Q: The target is a restriction endonuclease from Subdoligranulum sp. APC924/74.

Target sequence: MQNKLAAVDAMDGHEFEYFCAELLKENGFVNVEVTQASGDFGVDVLAEKDGVTYAVQCKCYSDKVGNHAVQEATSGAQYYHRMVAVVLTNSTFTPAAIETAQKTNVLLWDREKLKEMMA

Starting nanobody: QVQLQESGGGLVQPGGSLRLSCAASGSTSGIAFMGWYRQVPGKERELVATILNDGRTYFADSARGRFTISRGNAKNTVYLQMNNLKPEDTAVYYCWSFTVGYDPEQTWGQGTQVTVSS

This is the structural model for those sequences.
Amino acid sequence: MQNKLAAVDAMDGHEFEYFCAELLKENGFVNVEVTQASGDFGVDVLAEKDGVTYAVQCKCYSDKVGNHAVQEATSGAQYYHRMVAVVLTNSTFTPAAIETAQKTNVLLWDREKLKEMMA
Amino acid sequence: QVQLQESGGGLVQPGGSLRLSCAASGSTSGIAFMGWYRQVPGKERELVATILNDGRTYFADSARGRFTISRGNAKNTVYLQMNNLKPEDTAVYYCWSFTVGYDPEQTWGQGTQVTVSS
């Protein structure tokens, strides 16, 4: 487990996006697609589970993920016509990000959730 | 916990209309969207329609153009208006809700039978 997490933490943004895509497939998501890196409007991975469509923003950071990522995920979900916006990170979220996500119904999947999905 | 209470199913002739209703109660603040699935015996449940808190809607191809989904004044009630019904629309229709949070949760109603036959 520790070695797997260290490998994730060392990834660049593009590596992390593809890692998240494969992780979603392993967790029962289907129709998983990595979007184009540039011009993707803040959403990196599209996925579906049980008829619910997801727009996932992947953040590989050493610092906490802030409110701006939540706002980008919301806008990206609308652009890609997805029902659920997600921010998935190897890190944690600021209190402002958590508050905004609760009010805008954005899923926040932090380091602990990432570990749970990797198990 | 969210509870879903459905009504409006029944027997109708081809070409007819039905309006299904679903009311959500309990811990509803986390509901991101509500909608309807249907299940024909021997097949998996399929999504029919959803409506998000912001008013966006999504429809399966089989429902597009004939069905509409709307929200009641209290916003914890949703309606599925089904027009120009066909025998292939015969199914058990389930209200469902999707609650966001650390672990997303789906909640299902008990189901209501819709039968379209001459």

A: Every structure and every verdict on binding here comes from calculation rather than experiment.

Q: What does the nanobody mutation P104I do in the first round?

A: It is predicted to be beneficial and enters the working design. In CDR3, proline lies against target L107 and W109. Isoleucine keeps only L107, and binder Y102 stops resting on target K113, so the contacts do not explain the gain.

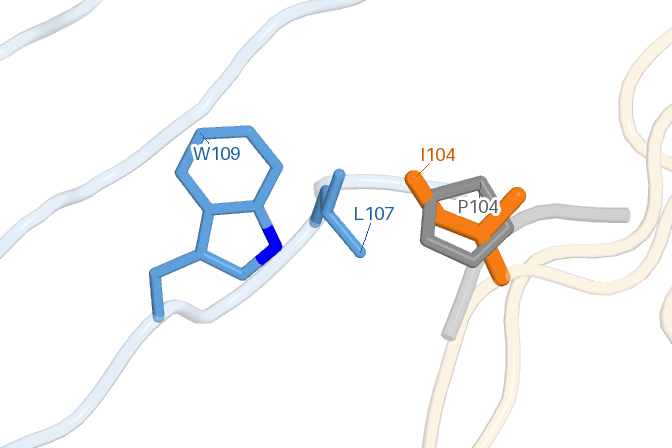
P104I beside target L107 and W109, with the old side chain gray, the new one orange and target residues blue. Here and below, any dashes link polar atoms that lie close in one sampled model; only those that persist from model to model count as bonds in the text.

Q: What about Y102R, in the same loop?

A: It is predicted to be neutral, so tyrosine stays. Y102 has no stable contact in the working design, and arginine only grazes target L107 and L108.

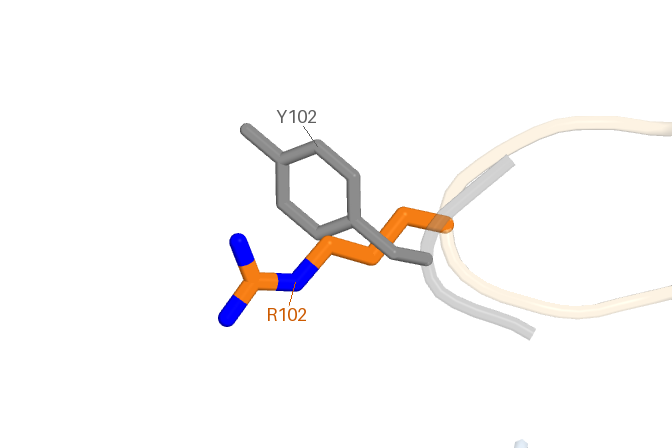
Y102R, with no target residue near enough to draw.

Q: How does G30P/F33Q fare in CDR1?

A: It scores far below the working design. Binder G30 brushes target N105, while F33 covers target M83 and V84; the mutant cannot be placed reliably. Proline may strain the loop, or glutamine may suit that nonpolar patch poorly.

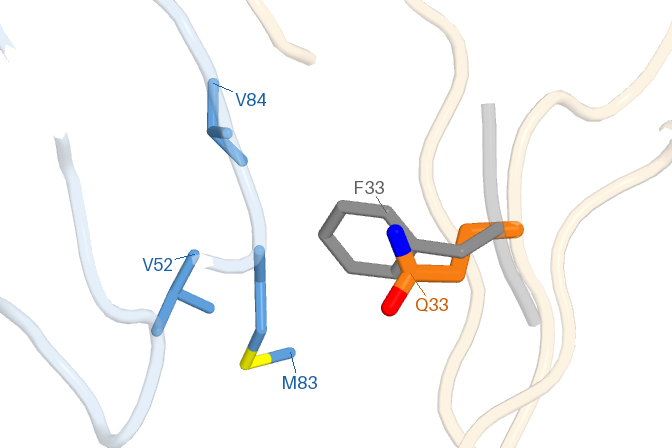
F33Q with target V52, M83 and V84.

Q: And Y58S/D103V?

A: The calculation strongly disfavors it. Y58, in CDR2, rests on target H81 and M83, and binder D103 sits near the like-charged target E116. No dependable binding mode emerges. Losing the ring may outweigh any relief of repulsion, but neither mutation is isolated.

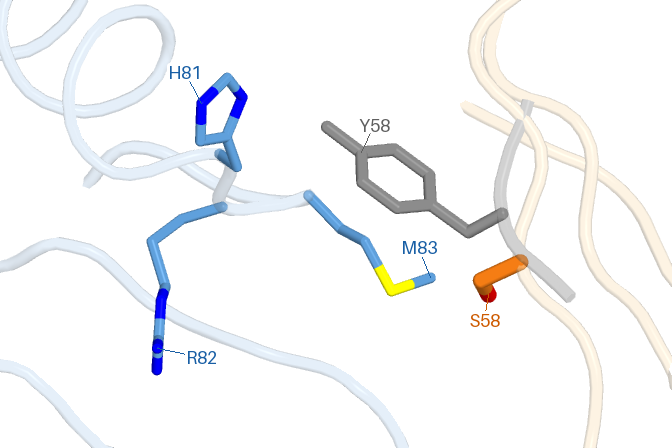
Y58S with target H81, R82 and M83.

Q: What happens with Y58F/F98R?

A: The pair is computed to be unfavorable, and its placement is uncertain. Phenylalanine retains the ring that meets target H81 and M83, whereas arginine brings charge to a CDR3 position lying against target V84. The latter seems more disruptive, though this round cannot separate them.

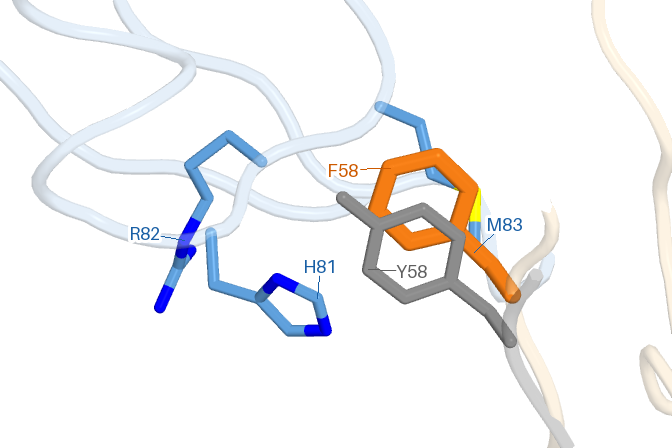
Y58F with target H81, R82 and M83.

Q: How does I104T compare?

A: It scores about level, and isoleucine stays. Threonine, also branched, maintains contact with target L107. Binder F33 picks up target V52 and binder N53 hydrogen-bonds to target N105, without a net predicted benefit.

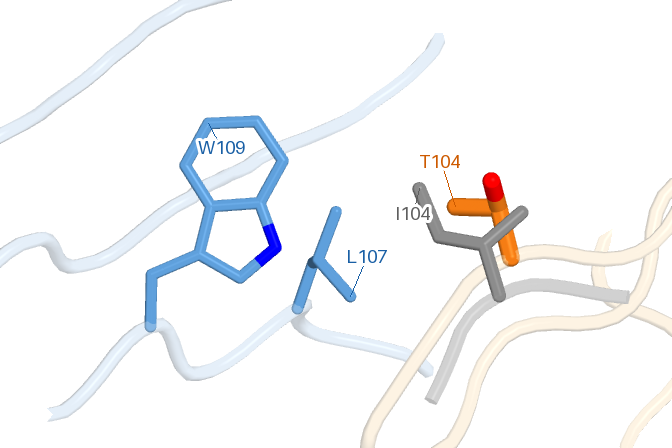
I104T with target L107 and W109.

Q: What does L52F do in CDR2?

A: It is predicted to be strongly deleterious. Leucine lightly touches target M83, and with phenylalanine the model finds no convincing arrangement. There may be too little room for a rigid ring.

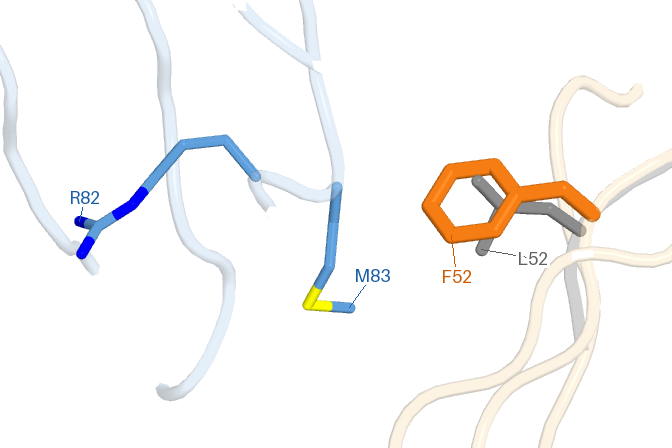
L52F with target R82 and M83.

Q: And G30V/A32K in CDR1?

A: That is computed to be highly unfavorable. Binder A32 sits against target N105, which G30 skims, and the mutant has no trustworthy fit. Small residues may be needed here, although either mutation could be responsible.

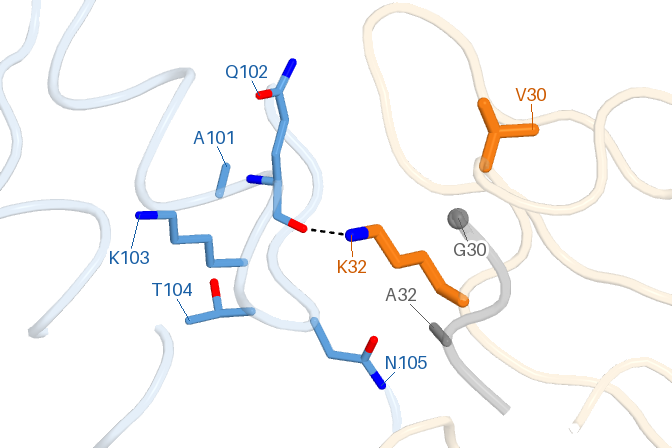
G30V/A32K with target A101 through N105.

Q: What comes of Y58R?

A: It scores below the working design, which still carries only P104I. Arginine keeps target M83 and hydrogen-bonds to the target H81 backbone, while binder T50 also reaches M83. These apparently fail to replace a ring lying against H81.

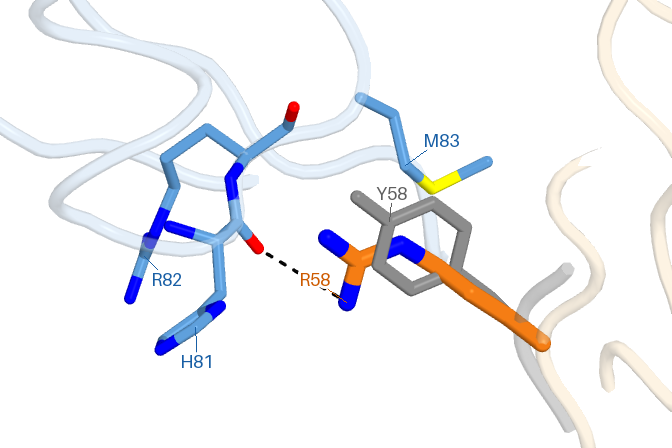
Y58R with target H81, R82 and M83.

Q: How about V100I in CDR3?

A: The calculation favors it, and it joins the working design. Both residues lean on target L107. The extra carbon may fill that hydrophobic contact better, though no new partner appears.

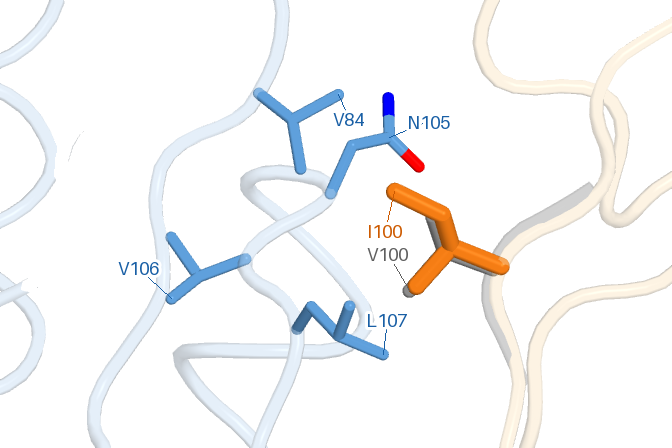
V100I with target V84, N105, V106 and L107.

Q: What does Y102T do on that background?

A: It is predicted to be neutral and is not kept. Tyrosine skims target L108, and threonine touches target L107 and L108 just as lightly.

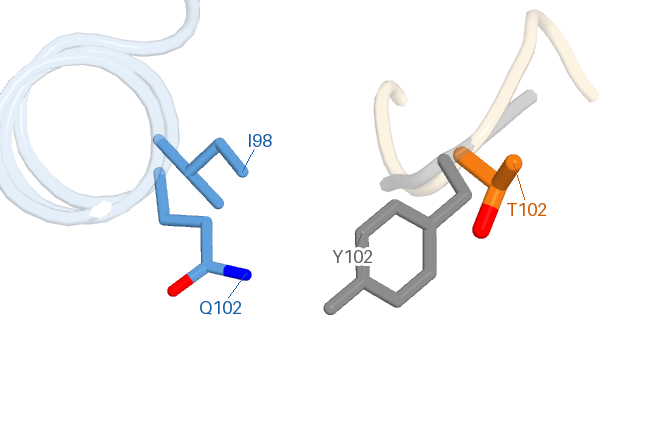
Y102T with target I98 and Q102.

Q: And F33L/Y58F?

A: It scores far above the working design, and both mutations carry forward. Binder L33 keeps target M83 and V84, while F58 adds target R82 to H81 and M83. Elsewhere, binder L47 meets target V52, binder F98 meets target Y54, and binder N53 hydrogen-bonds to target N105.

The whole face may settle more closely, but neither mutation can take sole credit. The result also points to F98R as the likelier problem in Y58F/F98R.

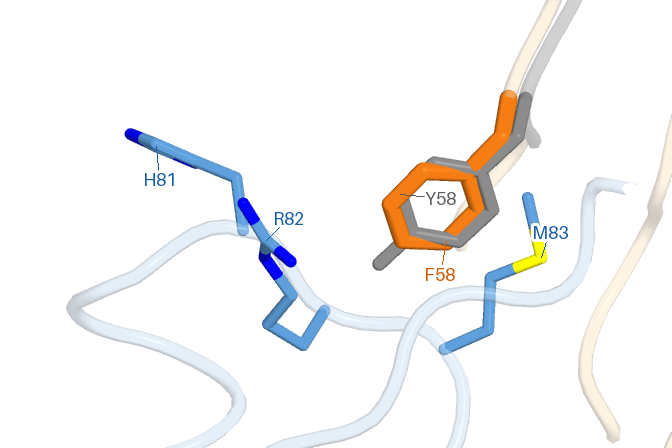
Y58F with target H81, R82 and M83.

Q: How does Y102R fare in this setting?

A: Again it is computed to be neutral, and tyrosine remains. Faint contacts with target L108 and E112 become a faint contact with L108, consistent with a peripheral position.

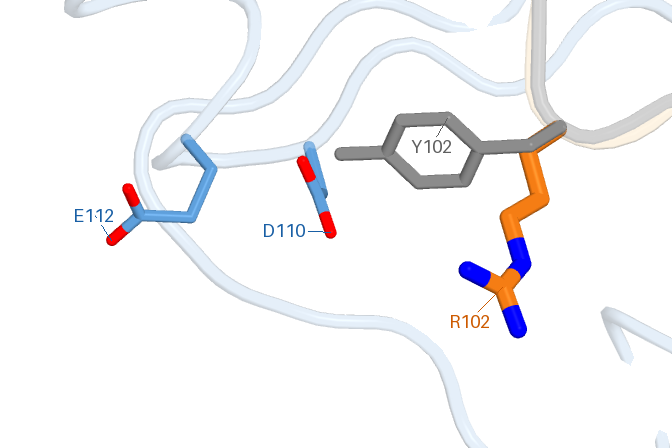
Y102R with target D110 and E112.

Q: What about F58I?

A: It is strongly disfavored by the calculation. Isoleucine holds target M83 but gives up H81 and R82. Binder L33 also loses target V84, and binder L47 loses target G51 and V52. Hydrophobicity alone seems insufficient; a flat ring may help seat the neighboring residues.

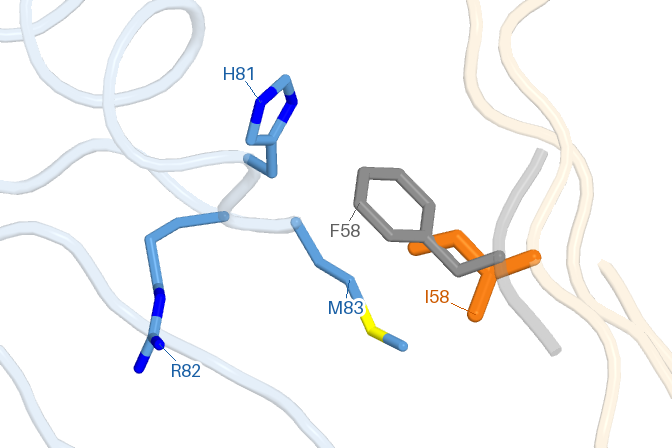
F58I with target H81, R82 and M83.

Q: What is the outcome for L33Y?

A: It is predicted to be highly deleterious. Tyrosine still covers target M83 and V84 and adds hydrogen bonds to their backbone. However, binder L47 leaves target G51 and V52, and binder W96 shifts from target V52 to M83. The longer, polar-tipped side chain probably displaces the surrounding interface.

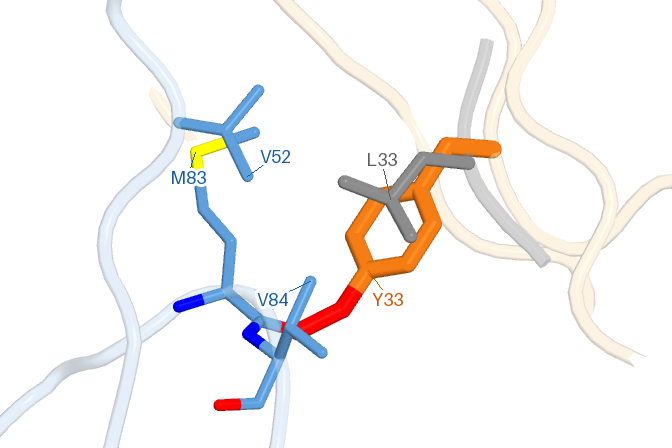
L33Y with target V52, M83 and V84.

Q: And R56W/D103S?

A: This pair scores far below the working design and yields no reliable complex. R56, in CDR2, grazes target A77, Q78 and R82, while binder D103 forms a salt bridge with target K113 despite nearby E116. Tryptophan's bulk, the loss of that charge pair, or both could be the cause.

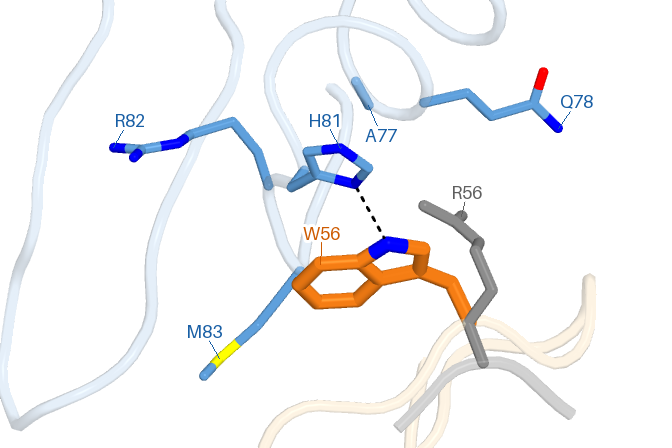
R56W with target A77, Q78, H81, R82 and M83.

Q: What does I104S do?

A: It is computed to be unfavorable, so isoleucine stays. Serine still meets target L107, but binder L47 loses target V52. Since threonine is tolerated on an earlier background, a branched side chain bearing a methyl group may matter here.

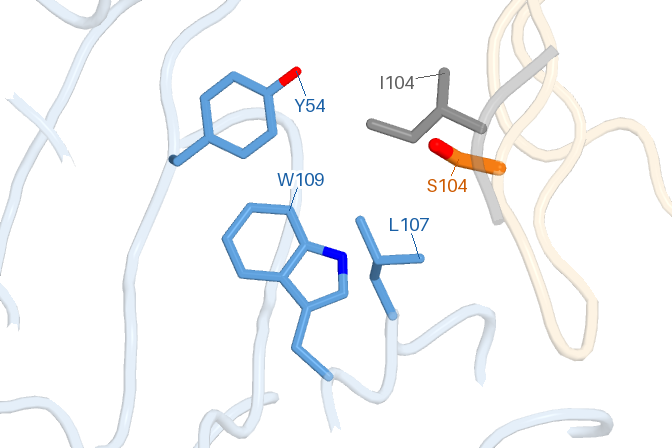
I104S with target Y54, L107 and W109.

Q: Which design is best overall?

A: The one carrying F33L/Y58F/V100I/P104I, which scores far above the start and has a confidently predicted interface.

Its sequence: QVQLQESGGGLVQPGGSLRLSCAASGSTSGIALMGWYRQVPGKERELVATILNDGRTFFADSARGRFTISRGNAKNTVYLQMNNLKPEDTAVYYCWSFTIGYDIEQTWGQGTQVTVSS

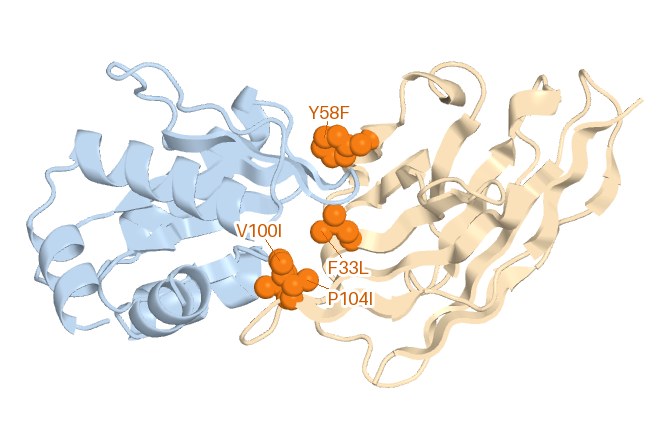
The final complex, with the target pale blue, the binder pale orange and the mutated side chains as orange spheres.

Q: What does this target want from a binder?

A: The predictions favor well-fitted nonpolar cover over target V52, M83, V84 and L107. On the binder, that means leucine at 33 together with phenylalanine at 58, whose ring spans target H81, R82 and M83, and leucine at 52. Against target L107, they favor isoleucine at binder 100 and isoleucine or threonine at 104. Binder L47, W96 and F98 complete the hydrophobic face.

The modelled polar links join binder Y37 to the target D50 backbone, binder N53 to target N105, and binder D103 to target K113. Binder 102 tolerates each replacement tried.

The predictions disfavor removing the ring at binder 58, or placing tyrosine at 33, phenylalanine at 52 or serine at 104. On evidence from paired mutations only, they also caution against enlarging 30 and 32, glutamine at 33, arginine at 98 and R56W/D103S. Added hydrogen bonds bring no predicted benefit here when they come at the cost of the surrounding packing.